The surface we looked at lay on the endonuclease NucS from Pseudomonadota, where strands and neighbouring loops presented a mix of arginines, acidic residues and hydrophobic side chains. The binder covering it was a nanobody, and both chains were numbered sequentially, without an antibody numbering scheme. Every structure and outcome here was predicted by a model, and none was checked at the bench.

The target sequence: MQAALRLNIEQLEPGLCIIDEGKERSVDSGFIDITARDAQRRTVVIELKTGVAGQRAIAQILSYMGDVLIAEDSVDTRGILVAGDFDDKAIAASRVVPNLTLKKYKVEFSFETAE

The starting nanobody: QVQLVESGGGLVQAGGSLRLSCAASGSIFRIVDVGWYRQAPGKQRELVAVIFKNGGTSYADSVEGRSTISSDNAKNTVYLQLSSLKPEDTAVYYCNASARNGRIPGALLRYWGQGTQVTVSS

Modelled complex:
Amino acid sequence: MQAALRLNIEQLEPGLCIIDEGKERSVDSGFIDITARDAQRRTVVIELKTGVAGQRAIAQILSYMGDVLIAEDSVDTRGILVAGDFDDKAIAASRVVPNLTLKKYKVEFSFETAE
Amino acid sequence: QVQLVESGGGLVQAGGSLRLSCAASGSIFRIVDVGWYRQAPGKQRELVAVIFKNGGTSYADSVEGRSTISSDNAKNTVYLQLSSLKPEDTAVYYCNASARNGRIPGALLRYWGQGTQVTVSS
Repeated sequence: MQAALRLNIEQLEPGLCIIDEGKERSVDSGFIDITARDAQRRTVVIELKTGVAGQRAIAQILSYMGDVLIAEDSVDTRGILVAGDFDDKAIAASRVVPNLTLKKYKVEFSFETAE
Repeated sequence: QVQLVESGGGLVQAGGSLRLSCAASGSIFRIVDVGWYRQAPGKQRELVAVIFKNGGTSYADSVEGRSTISSDNAKNTVYLQLSSLKPEDTAVYYCNASARNGRIPGALLRYWGQGTQVTVSS
């Protein structure tokens, strides 16, 4: 899932550029899945959850965004939380965090017979 | 360990053009993008244009269509060409380089130049 997201980062948001060189960024509260920069030079913390994301995922990405804000010389930090779906509590919490965006992914399967 | 020196500012009449230069030295191999900023008296510093290592560029709405950011890698210099200058473009212009930390993936260090004054007379 993360590798596919990294290869398709432009689908998430045009102009995103991954800056972590394929490695999770260590911060005080854990490891950020993907660190990117947008066209306005804002640092973008990207977290991917398989399945349904709830309040714990919101708290996690907020902690990472806070650690980046303190560690960097920039006040312009954003978050994108990517999941298959979001429960009502995650959506409600996100409404008061203007620099956090929730994105759903869709998975389509294709199959071929091995020979 | 990155040093930046801006040049090319000066006094110019409205409607004129200037090319600003940002010369980089030191550990320049770590640089991943360079932004030009400006700060008018009594105002907050604002981003004007960005050039990324892959050649991608982005511009603020206030200068889109009137500015071009470019680089000369042989000279380790980033240029900001400003045209159709207006009195409201009067500001100190700064370049800022983002460079990889080297220890922490995704972490960047930022380096400022000392600035160059642009004054546009009406």

At the outset, binder D33 formed salt bridges with target R37 and R41, while binder Y37, N96 and S98 hydrogen-bonded to one or both arginines. CDR2 lay against target A39, and CDR3 reached along target I19 to R25. Each step mutated the current lead, meaning the best design so far.

## Step 1: D33Y

With D33Y, in CDR1, computed binding went down sharply. The aspartate had paired its negative charge with target R37 and R41. Tyrosine, neutral and much larger, could offer no such pairing, and the nanobody could no longer be placed reliably.

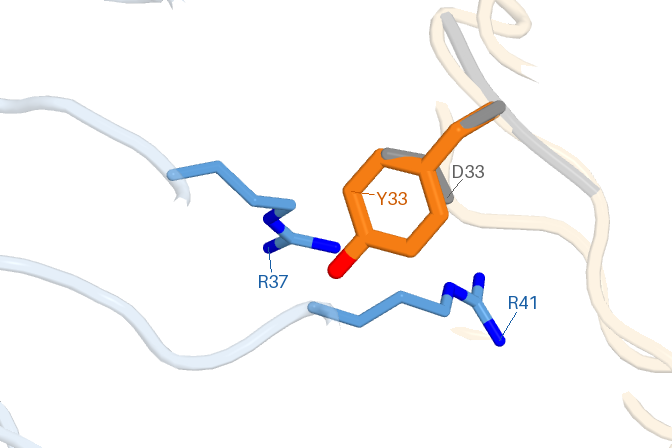
D33Y is overlaid on the earlier pose beside target R37 and R41, with the old side chain gray, the new one orange and target residues blue. Throughout, dashed lines are the polar contacts of just the one model drawn; some don't hold up in repeat predictions, and the text doesn't count them.

## Step 2: G35T

G35T, also in CDR1, was predicted to be very harmful. The glycine had only grazed target R41, yet the threonine variant had no dependable binding mode. Perhaps there was no room for a branched side chain.

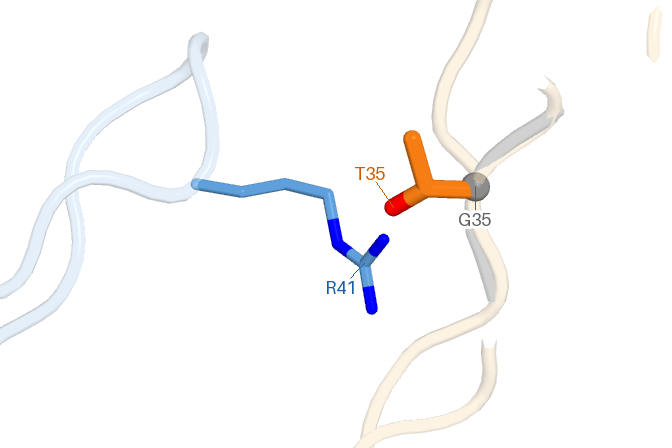
G35T is overlaid on the earlier pose near target R41.

## Step 3: D33P and N96R

Combining D33P with N96R in CDR3 gave a design far inferior by the score, with no trustworthy pose. Proline removed the charge facing target R37 and R41, while arginine put a positive charge where asparagine had hydrogen-bonded to R41. Either mutation could have been responsible.

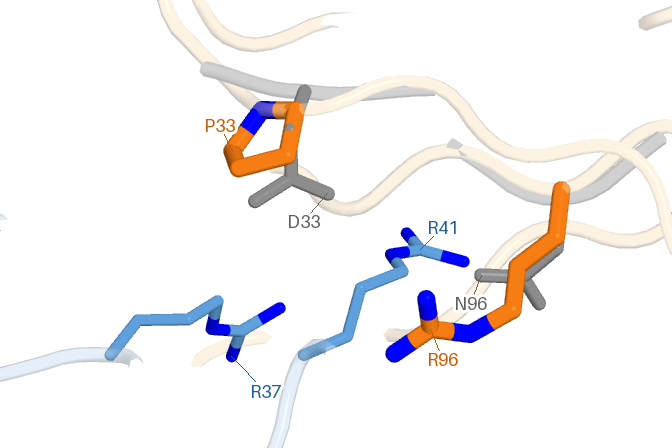
D33P and N96R are overlaid on the earlier pose with target R37 and R41.

## Step 4: D33S

D33S sent computed binding a long way down. Serine was small and polar, but without the salt bridges to target R37 and R41, the model found no convincing complex. That suggested bulk alone had not been the trouble with tyrosine.

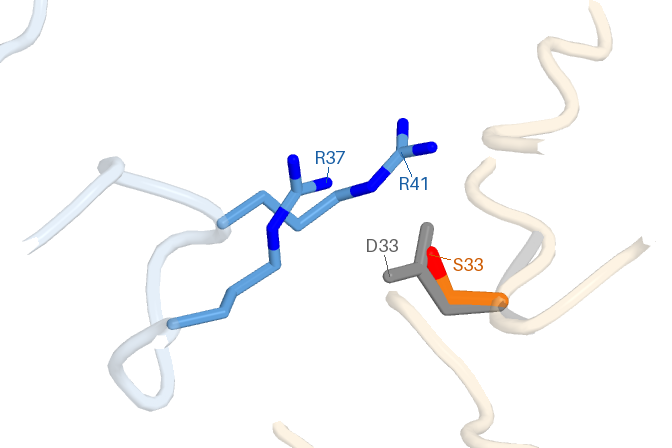
D33S is overlaid on the earlier pose facing target R37 and R41.

## Step 5: D33L

The prediction for D33L was strongly harmful. Leucine resembled aspartate in shape but offered the target arginines only hydrocarbon, and the placement was again uncertain. Every replacement here had removed the negative charge, the likeliest common cause. The starting nanobody remained the current lead.

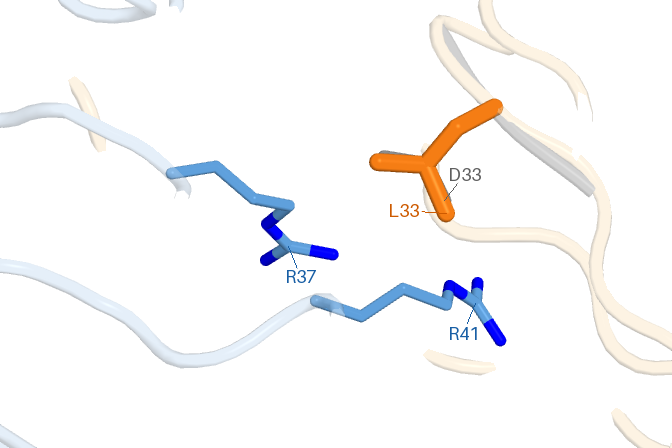
D33L is overlaid on the earlier pose next to target R37 and R41.

## Step 6: R110Y

With R110Y, in CDR3, computed binding went up. The binder's arginine had hydrogen-bonded to the backbone of target R41, but sat close to the positive charges of target R37 and R41. Tyrosine hydrogen-bonded to target R37 and E72 and rested against both, as well as V75. Less repulsion and a closer fit probably outweighed the loss of binder S98's hydrogen bond to target R41. This became the current lead.

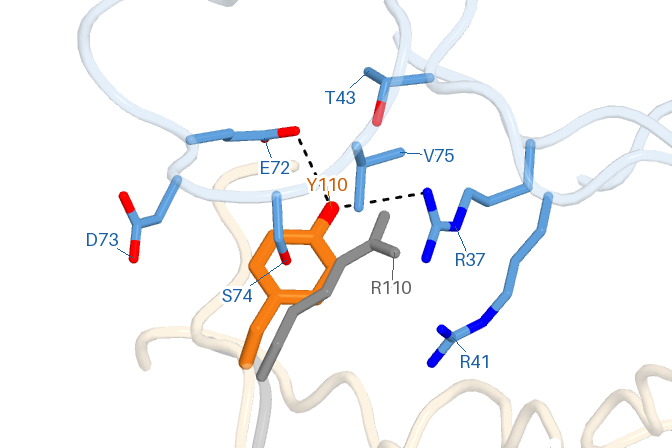
R110Y is shown among target R37, R41, T43 and E72 to V75.

## Step 7: R100Y and L108H

The CDR3 mutations R100Y and L108H were together predicted to be helpful. Binder R100 had made a salt bridge to target E21 and a hydrogen bond to the backbone of I19, whereas tyrosine only brushed E21. Binder L108 had leaned on target I19 and R37; histidine stayed against I19 and hydrogen-bonded to its backbone.

Elsewhere, binder F52 gained contact with target C17 and R37 while leaving A39, binder W112 gained a hydrogen bond to target S74, and binder P105 lost target D20 and K23. Histidine may have taken over the arginine's backbone bond, but neither mutation was tried alone. Both were carried forward.

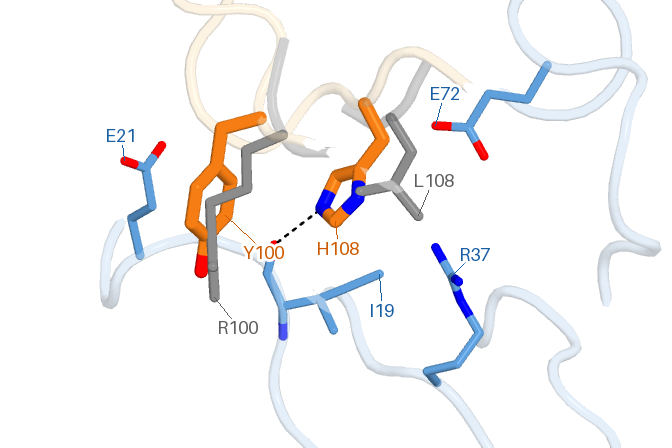
R100Y and L108H are shown with target I19, E21, R37 and E72.

## Step 8: K53S

K53S, in CDR2, was superior by the score. Lysine had made no consistent contact, and serine only skimmed target C17 and I18. However, binder F52 now lay against target D38 and A39, and binder N54 against target C17, so the smaller residue may have let its neighbours settle. The current lead took on this mutation too.

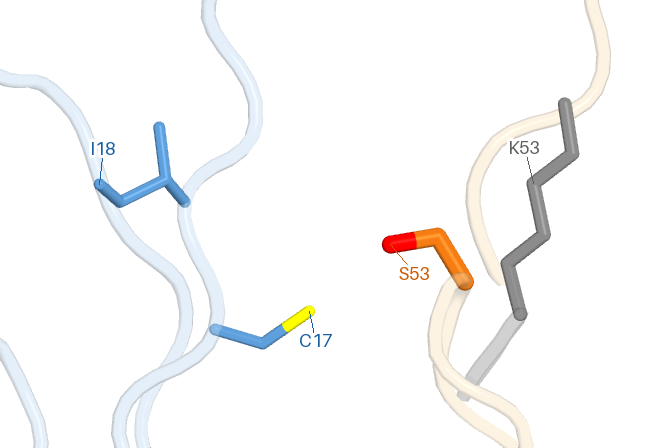
K53S is shown near target C17 and I18.

## Step 9: V32H and A97D

Computed binding went down steeply with V32H in CDR1 plus A97D in CDR3. The valine had made hydrophobic contact with target I19, and the alanine had lightly touched target R41. No reliable complex emerged, and the blame could not be divided, but adding an acid near the arginines was evidently no guarantee of improvement.

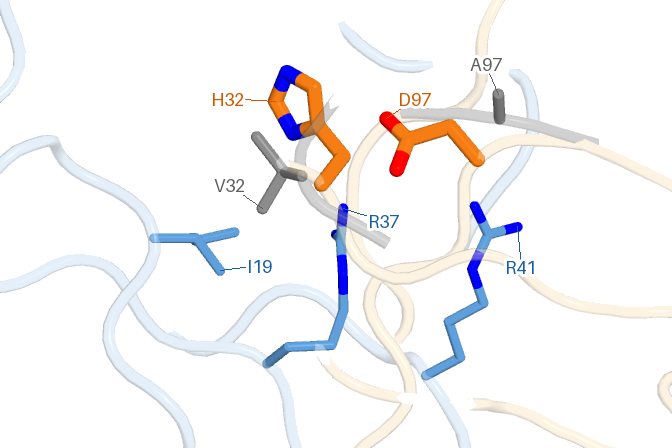
V32H and A97D are overlaid on the earlier pose with target I19, R37 and R41.

## Step 10: S98A

S98A, in CDR3, was predicted to be harmful. Removing the hydroxyl removed a hydrogen bond to target R37, and binder L47 lost its hold on target Q40 and R41. Binder R30 and Y100 gained hydrogen bonds to the backbone of target I19, apparently without making up the difference.

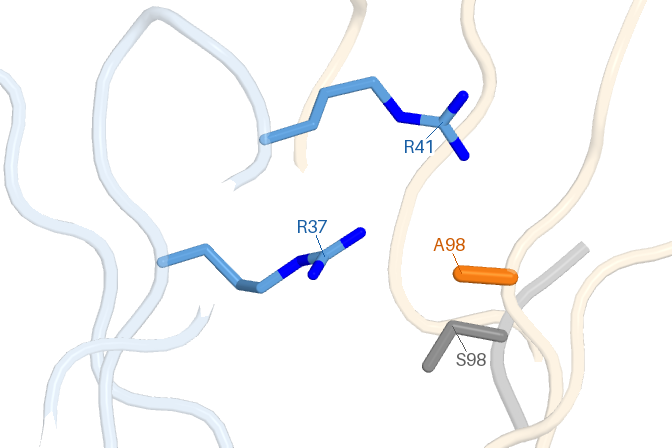
S98A is shown beside target R37 and R41.

## Step 11: H108K

By the score, H108K was far inferior to the current lead. Histidine had supplied packing and a hydrogen bond at target I19; with lysine, the binding mode became uncertain. A flexible, positive side chain near target R37 plausibly fitted less well than either histidine or the original leucine.

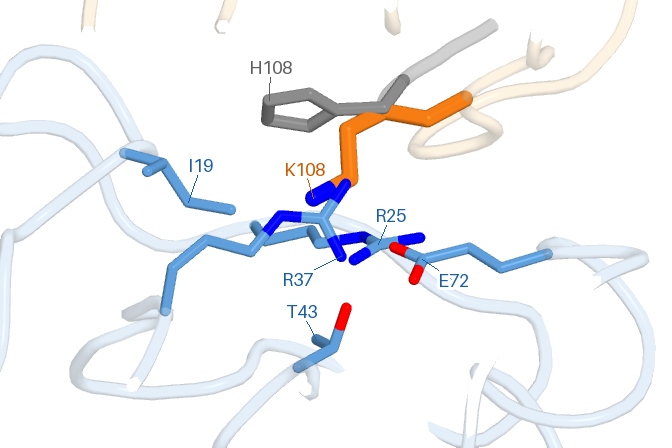
H108K is shown with target I19, R25, R37, T43 and E72.

## Step 12: V34Y

V34Y, in CDR1, drove computed binding far down. Both residues made only glancing contact with target R41. Binder L47, I104 and Y110 lost some packing while P105 and G106 gained contacts, which hardly explained so large a drop. The bulky ring may have disturbed the nanobody's own core.

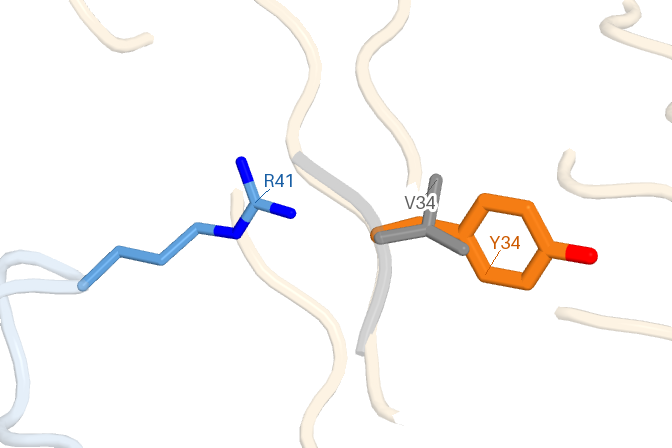
V34Y is shown near target R41.

## Step 13: P105Y

P105Y, in CDR3, was predicted to do considerable harm. The proline's backbone had hydrogen-bonded to that of target S26, and the tyrosine variant could not be positioned with confidence. Proline's rigidity may have held the loop in a suitable shape.

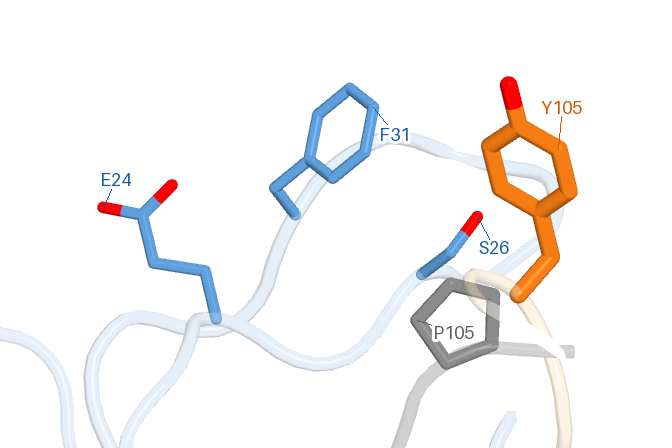
P105Y is overlaid on the earlier pose with target E24, S26 and F31.

## Step 14: Y100M

Computed binding went down with Y100M. In the current lead, this CDR3 tyrosine rested on target I19 and E21, but methionine kept only E21. Binder F52 also lost target D38, and binder N54 lost target C17, despite gains further along CDR3. The flat ring probably covered this patch better.

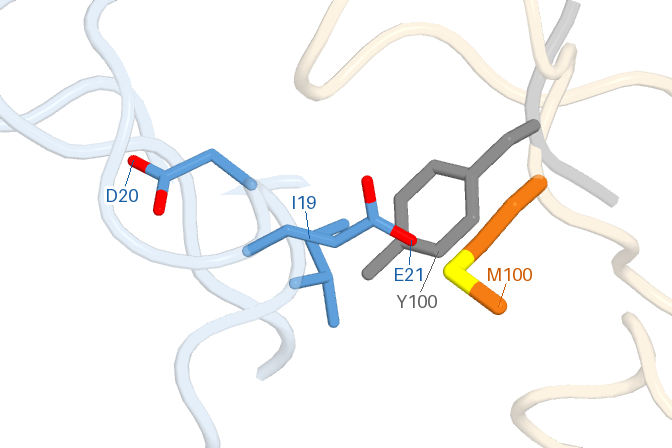
Y100M is shown against target I19, D20 and E21.

## Step 15: Y100G and Y110D

The pair Y100G and Y110D came out greatly inferior by the score. Glycine gave up the packing against target I19 and E21. Aspartate scarcely reached target R37, where tyrosine had engaged R37, E72, S74 and V75, and the nanobody shifted. Losing both rings was a likely cause, perhaps with repulsion from target E72, though the effects could not be separated.

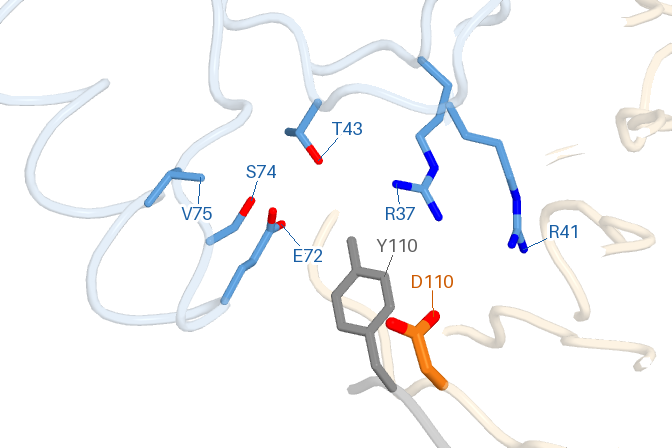
Y110D is shown among target R37, R41, T43, E72, S74 and V75.

## Step 16: V50F

For V50F, in CDR2, the predicted effect was harmful. Valine had sat against target R41, and phenylalanine reached R37 and A39 as well. But binder F52 lost target D38 and A39, and binder D33 lost its backbone hydrogen bond to target R41. The larger residue seemed to gain contact at its neighbours' expense.

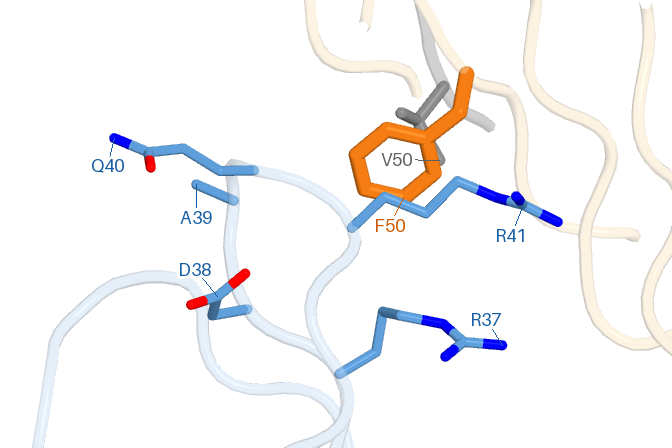
V50F is shown beside target R37 to R41.

## The final design

The best design was the one from step 8, carrying K53S, R100Y, L108H and R110Y. It was far superior to the start by the score, and its interface was confidently predicted.

Its sequence: QVQLVESGGGLVQAGGSLRLSCAASGSIFRIVDVGWYRQAPGKQRELVAVIFSNGGTSYADSVEGRSTISSDNAKNTVYLQLSSLKPEDTAVYYCNASAYNGRIPGAHLYYWGQGTQVTVSS

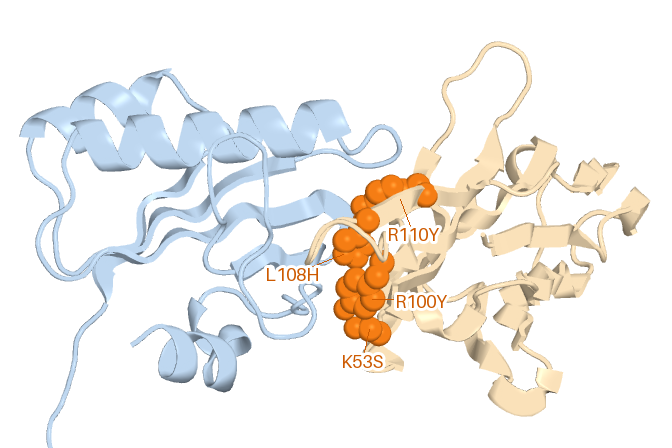
The whole final complex is shown with the target pale blue, the binder pale orange and the side chains that differ from the start as orange spheres.

So what did this target want? Around target R37 and R41, the predictions favored an aspartate at binder position 33, supported by hydrogen bonds from binder Y37, N96 and S98, and a neutral tyrosine at 110 spanning target R37 and E72. Over target I19 and E21, they favored the rings of binder Y100 and H108, alongside hydrophobic V32. They also preferred proline at binder position 105 against target S26, and a small serine at 53 beside the binder's aromatic F52.

They argued against removing the charge at binder position 33, placing positive side chains near the target's arginines, stripping the rings from CDR3, and enlarging binder V34, G35 or V50.